Student: Which surface of the target, a BrnT family toxin, does this nanobody cover? These are the starting sequences.

Target: MNITFDPAKDRLNIANHGVSLALAARLEWDLMVCREDDREDYGELRLQCFAPIADQLYCVICIEDDDDYRIISLREATPREVRNYARDRQDW

Nanobody: QVQLQESGGGLVQAGGSLRLSCAASGNTSGIKFMGWYRQAPGKEREFVAGILDGVKLYADSVKGRFTISRDNAKNTVYLQMNSLKPEDTAVYYCAASLDYLKNYYWGQGTQVTVSS

Predicted structure:
Amino acid sequence: MNITFDPAKDRLNIANHGVSLALAARLEWDLMVCREDDREDYGELRLQCFAPIADQLYCVICIEDDDDYRIISLREATPREVRNYARDRQDW
Amino acid sequence: QVQLQESGGGLVQAGGSLRLSCAASGNTSGIKFMGWYRQAPGKEREFVAGILDGVKLYADSVKGRFTISRDNAKNTVYLQMNSLKPEDTAVYYCAASLDYLKNYYWGQGTQVTVSS
Repeated sequence: MNITFDPAKDRLNIANHGVSLALAARLEWDLMVCREDDREDYGELRLQCFAPIADQLYCVICIEDDDDYRIISLREATPREVRNYARDRQDW
Repeated sequence: QVQLQESGGGLVQAGGSLRLSCAASGNTSGIKFMGWYRQAPGKEREFVAGILDGVKLYADSVKGRFTISRDNAKNTVYLQMNSLKPEDTAVYYCAASLDYLKNYYWGQGTQVTVSS
């Protein structure tokens, strides 16, 4: 698995959310719950995914290409998103 | 205390290739991240490529042209740079962290110059 990102977006993500996009390497990708991001930009499919790093849930916006991911943004999940994630995992 | 020694920089024509190496020495147990940043004159230092807990990371602009690899036994990271462009001209710095993308140790830097 390879992870890619734009260094300019990485700097913005640090400024806005306090985390580097490179931290996506630590996500537990096997536990992620994803949906298509319907706010489409031309020519590519974006996914909104939730997965933990240790005991903290994260929201990642990414583009999947085979087993590779291009990371657009990364942030901690909100309390509402944590509750939604827990419910979605129970329905598996 | 970690020391990093880069090698492999130089002058190359556009379309050419270079291989950078960075060897870590000192108290190297527990290094979580090793990788490369670069800085062109008048610009901020920017991420190029790295390995975090065995996961390979690339800047979008170098994916498909650059390949990162690590020899754990030698505590050495390699950057194979193919299809070089004048825009890749910069000082390349090796970086390492014991604390997951925090509190970096830095090498002295190695110049890469790509002529058109």

Tutor: It covers the target's first strand and nearby helices. CDR2 runs along the strand, CDR3 meets a helix, and framework residues border the site. Numbering is sequential along each chain, with no antibody scheme. All structures and outcomes here are predicted rather than measured.

Student: The binder's Leu57 rests on target Ile3 and Ala22, while its Tyr58 touches Asn2 and shares backbone hydrogen bonds with Ile3 and Phe5. Do Leu57Tyr and Tyr58Val improve affinity?

Tutor: No, predicted affinity drops sharply. No reliable complex emerges, and the two mutations can't be judged separately.

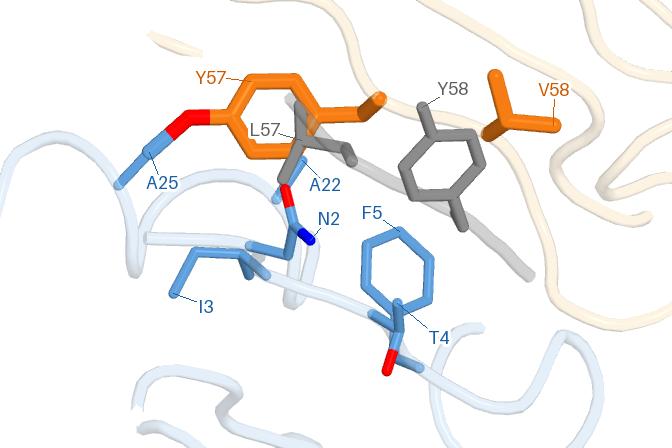
Leu57Tyr and Tyr58Val near target Ile3, Phe5 and Ala22, with old side chains gray, new ones orange and target residues blue. These views use one predicted model apiece and draw its polar contacts as dashes; the text counts only contacts that most of the models share.

Student: Binder Lys56 pairs its backbone with target Ile3. Would ordering Lys56Thr give me a better binder?

Tutor: No, an equivalent one is expected. Threonine adds a hydrogen bond to target Asn2, but the unchanged backbone pairing probably matters more.

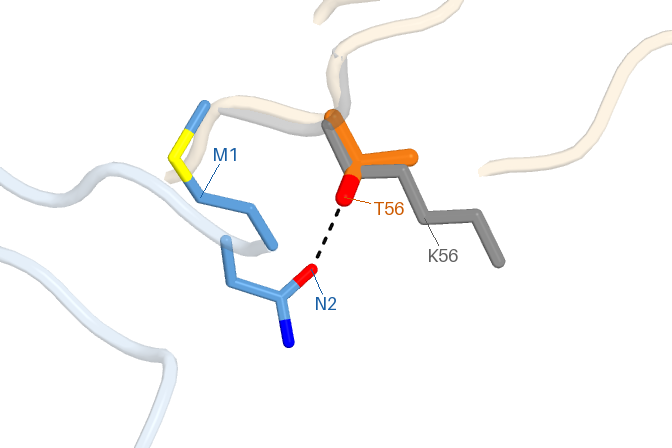
Lys56Thr beside target Met1 and Asn2.

Student: Back at Leu57, against target Ile3 and Ala22, does Leu57Val leave binding intact?

Tutor: Yes, and predicted binding improves, making this the running best. Valine keeps both contacts and adds target Phe5. Side chains branched at the beta carbon favor strands, which may help it settle into this hydrophobic patch.

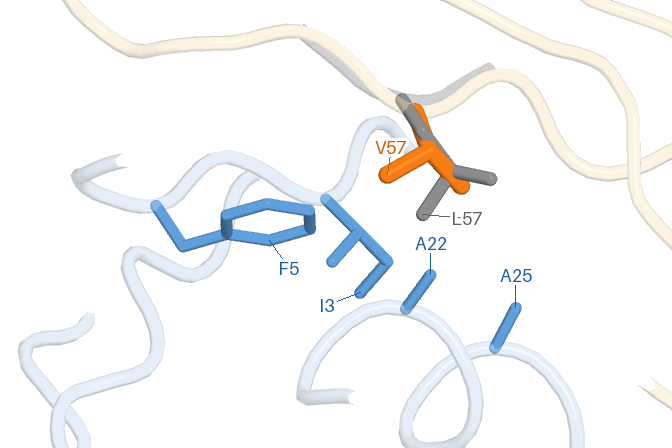
Leu57Val among target Ile3, Phe5, Ala22 and Ala25.

Student: In CDR3, Tyr100 lies against target Arg26, and Leu101 against Ala22. Do Tyr100Asp and Leu101Asp raise affinity?

Tutor: No, computed affinity falls steeply, with no dependable pose. Putting a charge against nonpolar Ala22 may be costly, though neither mutation is isolated.

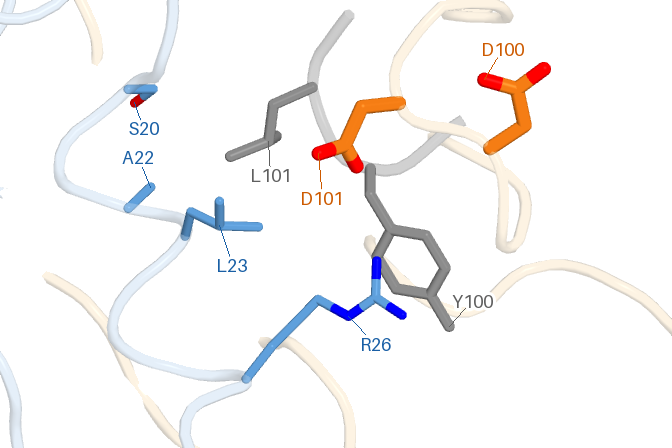
Tyr100Asp and Leu101Asp near target Ala22, Leu23 and Arg26.

Student: Binder Tyr58 holds target Ile3 and Phe5 through its backbone. Would Tyr58Glu make a better binder?

Tutor: No, a worse one is predicted. Both backbone bonds survive, so the contacts don't explain the loss.

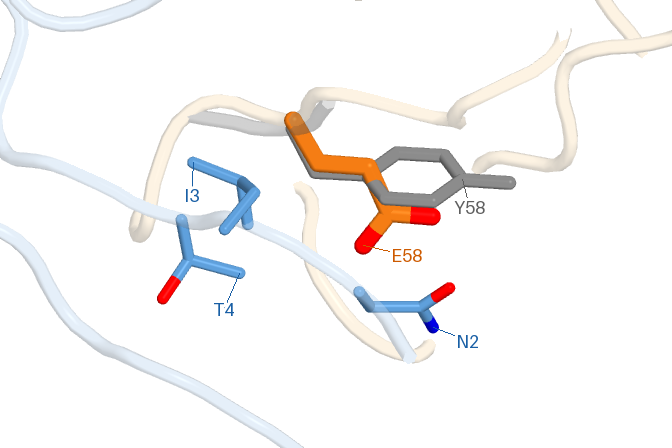
Tyr58Glu beside target Asn2, Ile3 and Thr4.

Student: Binder Leu52 touches target Ala25 and Arg26, and binder Ala59 touches Pro7. Does binding survive Leu52Phe with Ala59Pro?

Tutor: No, modelled binding is badly impaired. Phenylalanine keeps leucine's partners, but proline shifts to target Phe5. The binder's Asp60 loses its hydrogen bond to target Thr4 and sits near the like-charged Asp6. Rigid proline may distort this stretch of backbone.

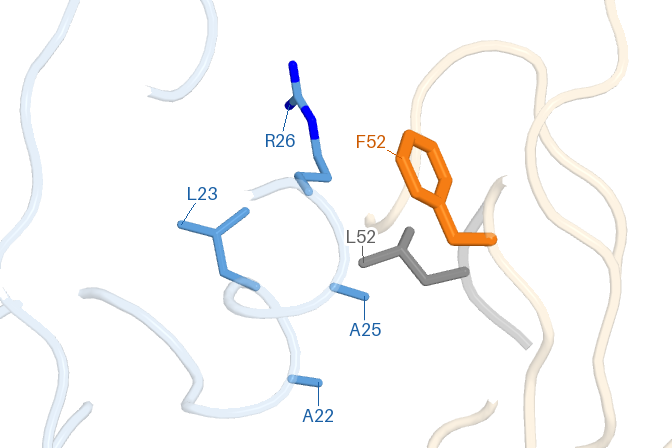
Leu52Phe near target Ala25 and Arg26.

Student: Suppose Ala59Pro, at target Pro7, comes instead with Tyr100Phe, at target Arg26. Does affinity improve?

Tutor: No, predicted affinity drops sharply. Proline adds target Phe5 and phenylalanine adds Ala22, yet binder Asp60 is disturbed in the same way. That casts suspicion on the shared proline.

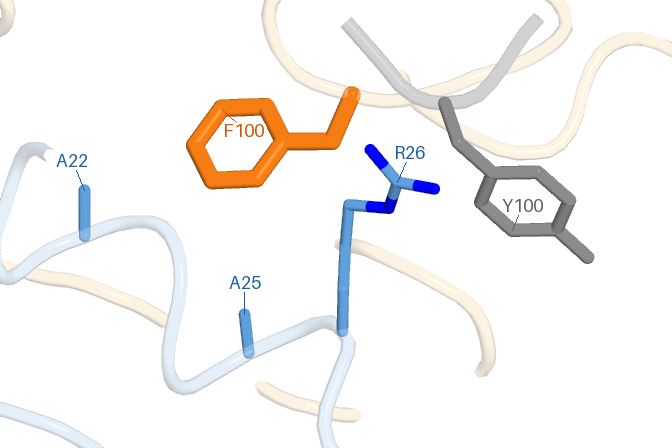
Tyr100Phe near target Ala22, Ala25 and Arg26, with the old binder laid onto the new pose.

Student: Binder Val57 touches target Ile3, Phe5 and Ala22, and Tyr100 leans on Arg26. Would ordering Val57Ile with Tyr100Asp get me a better binder?

Tutor: Yes, a better one is predicted, and it becomes the running best. Isoleucine also reaches target Ala25. Asp100 touches target Leu23 and forms a salt bridge with Arg26, as binder Asp53 now does. Fuller packing and charge pairing could both contribute. Since Asp100 is tolerated here, Leu101Asp looks the likelier cause of the earlier loss.

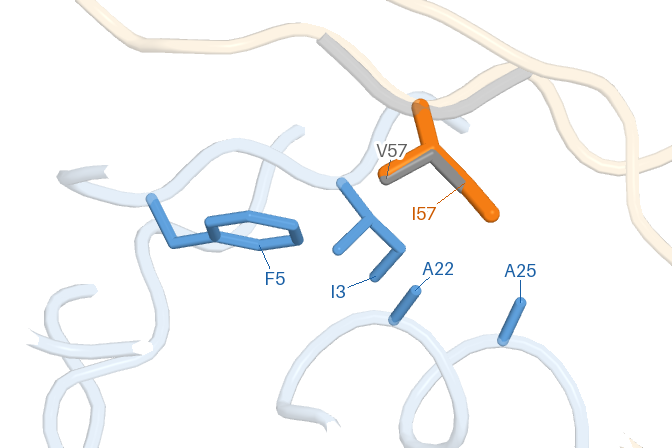
Val57Ile among target Ile3, Phe5, Ala22 and Ala25.

Student: Binder Ile57 now fills that patch, and Tyr58 pairs with the target strand. Do Ile57Glu and Tyr58Ser preserve binding?

Tutor: No, computed binding suffers greatly. The pose changes, and neither new residue keeps a stable contact. Glutamate probably suits the hydrophobic patch poorly, though serine may share the blame.

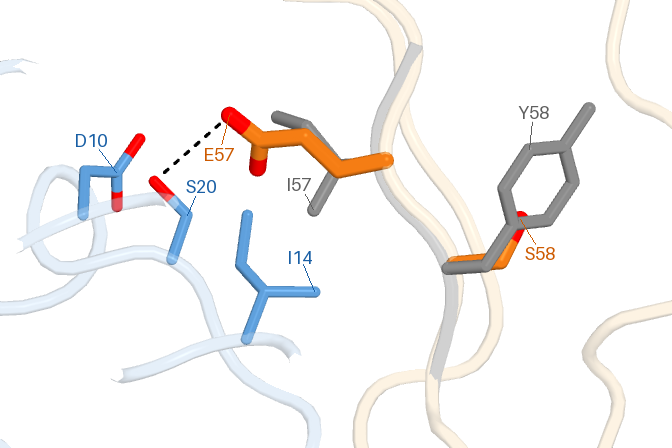
Ile57Glu and Tyr58Ser with target Asp10, Ile14 and Ser20, the old binder laid onto the new pose.

Student: Lys56 still pairs with target Ile3. Does Lys56Thr improve affinity in this running best?

Tutor: No, predicted affinity is steady. The hydrogen bond to target Asn2 appears again, without evident benefit.

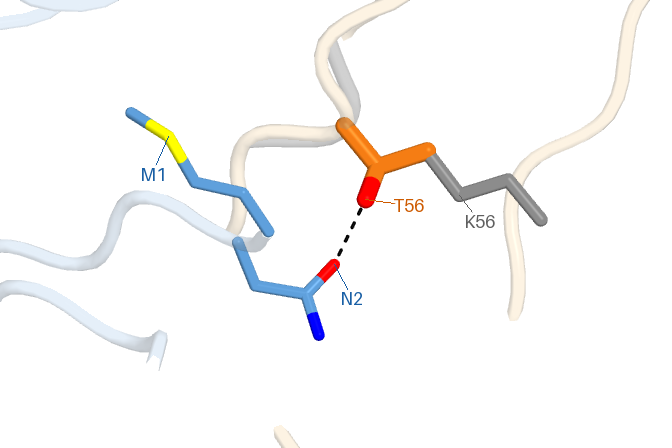
Lys56Thr next to target Met1 and Asn2.

Student: Binder Val55 touches target Met1 and Ala25, and Ala59 touches Pro7. Would Val55Ile with Ala59Lys be a better binder?

Tutor: No, it is expected to be worse. Isoleucine adds target Ile3 and lysine stays on Pro7, but binder Asp60 loses several hydrogen bonds to the stretch from target Thr4 to Asp6. The longer lysine may displace its neighbor, although it isn't tested alone.

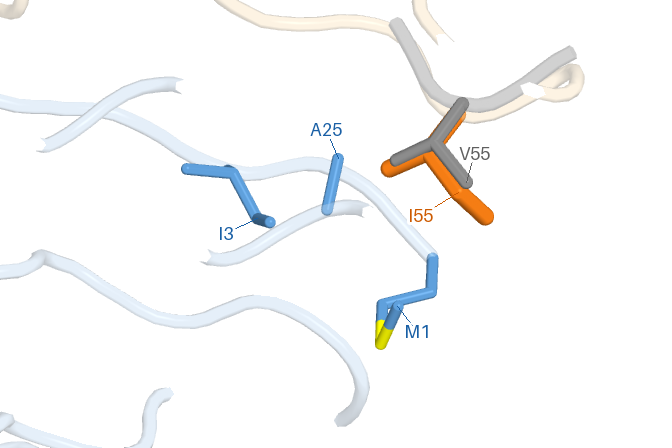
Val55Ile near target Met1, Ile3 and Ala25.

Student: With Leu52 on target Ala25 and Arg26, and Ala59 on Pro7, do Leu52Trp and Ala59Pro leave binding intact?

Tutor: No, predicted binding is much weaker. Tryptophan retains leucine's partners, while proline moves to target Phe5. As in the other proline variants, the binder's Glu44 and Glu46 stop packing against target Arg11 and Pro7, again implicating proline.

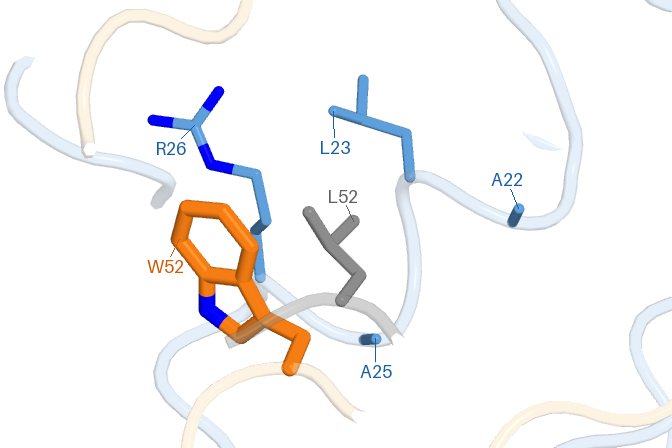
Leu52Trp near target Ala25 and Arg26.

Student: Do Leu52Val and Ile57Lys improve affinity? The leucine touches target Ala25 and Arg26, and the isoleucine Ile3, Phe5, Ala22 and Ala25.

Tutor: No, modelled affinity plunges. The binder moves to the target's far end in sequence, with both new residues against Trp92. As with glutamate, a charge at position 57 may be incompatible with the original site.

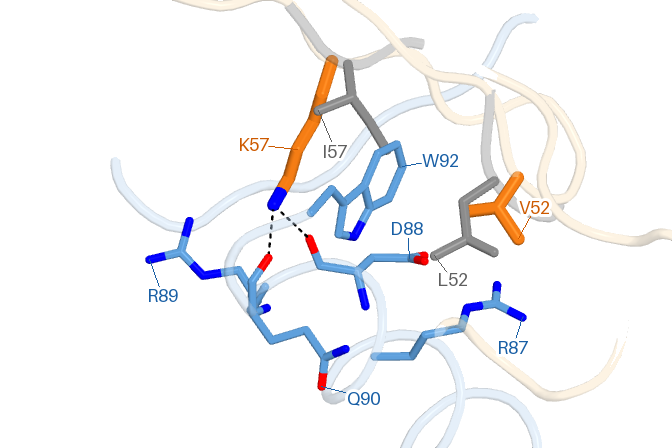
Leu52Val and Ile57Lys near target Arg87, Asp88, Gln90 and Trp92, with the old binder laid onto the new pose.

Student: Binder Asp53 and Asp100 both form salt bridges with target Arg26, and Asp100 touches Leu23. Would Asp53Tyr with Asp100Tyr give a better binder?

Tutor: No, a far worse one is predicted, with no trustworthy pose. Both acidic partners of Arg26 are gone. Earlier designs accommodate Tyr100, so Asp53Tyr or the combination may be responsible.

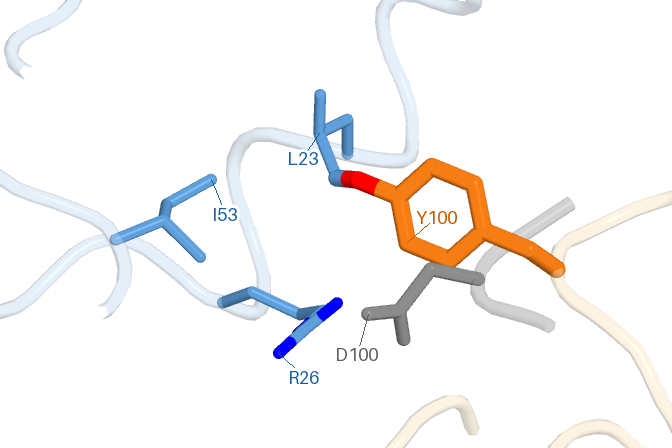
Asp100Tyr near target Leu23, Arg26 and Ile53.

Student: Binder Leu52 sits on target Ala25 and Arg26, and Tyr58 pairs with Ile3 and Phe5. Is binding preserved by Leu52Asp with Tyr58Trp?

Tutor: No, computed binding is impaired. Tryptophan keeps the pairing and adds target Asn2. Asp52 forms a salt bridge with target Arg26, but binder Asp53 loses its own, so the extra acid may merely compete. Either mutation could account for the drop.

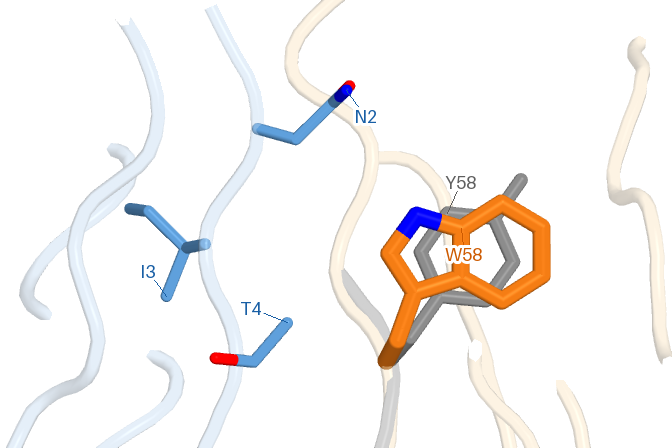
Tyr58Trp beside target Asn2, Ile3 and Thr4.

Student: Does Lys56Leu, at the backbone link to target Ile3, improve affinity?

Tutor: No, predicted affinity holds steady. The link remains. With lysine, threonine and leucine faring alike, this side chain seems to matter little.

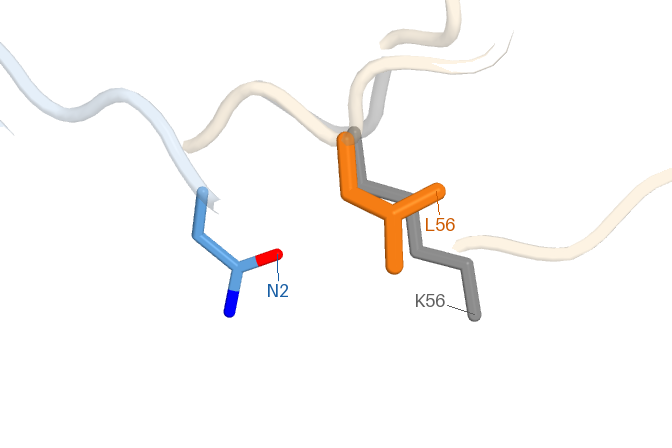
Lys56Leu beside target Asn2.

Student: Binder Tyr58 pairs with target Ile3 and Phe5, and Asp100 meets Leu23 and Arg26. Would ordering Tyr58Gln with Asp100Glu get me a better binder?

Tutor: No, a worse one is expected. The backbone pairing and salt bridge persist, but Glu100 loses target Leu23. That could matter, as could losing tyrosine, whose replacement by glutamate alone also hurts.

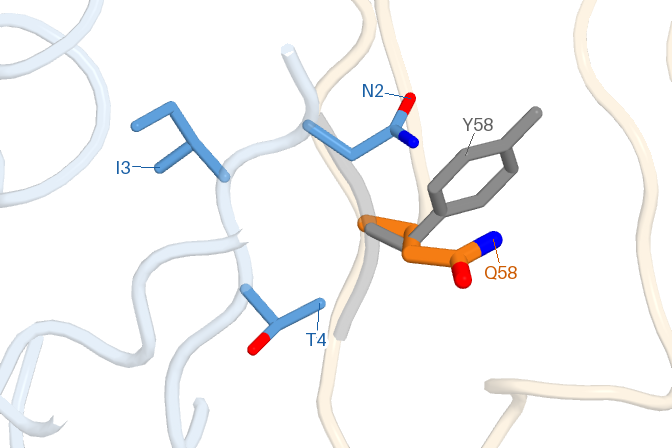
Tyr58Gln beside target Asn2, Ile3 and Thr4.

Student: Which design is best overall?

Tutor: The variant carrying Leu57Ile, reached through valine, and Tyr100Asp. It is predicted to bind better than the start, with a confidently modelled interface.

Final design: QVQLQESGGGLVQAGGSLRLSCAASGNTSGIKFMGWYRQAPGKEREFVAGILDGVKIYADSVKGRFTISRDNAKNTVYLQMNSLKPEDTAVYYCAASLDDLKNYYWGQGTQVTVSS

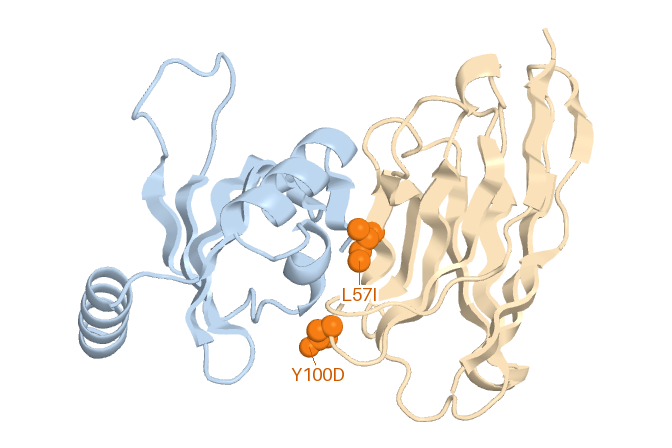
The final complex, target pale blue and binder pale orange, with side chains that differ from the start as orange spheres.

Student: What does this target want from a binder?

Tutor: The predictions favor a strand paired with target Ile3 and Phe5 through the backbones of binder positions 56, 58 and 60. Position 56 tolerates varied side chains, while 58 does best as tyrosine. Position 57 suits a branched hydrophobic residue, isoleucine or valine, against target Ile3, Phe5 and Ala22.

They also favor acids at binder positions 53 and 100 for target Arg26, with leucines retained at 52 and 101, and a small alanine at 59. Binder Asp60 and Lys63 form salt bridges with target Arg70 and Asp68, though neither is varied. Avoid charges at 57 or 101 and proline or lysine at 59, bearing in mind that those warnings all come from paired mutations.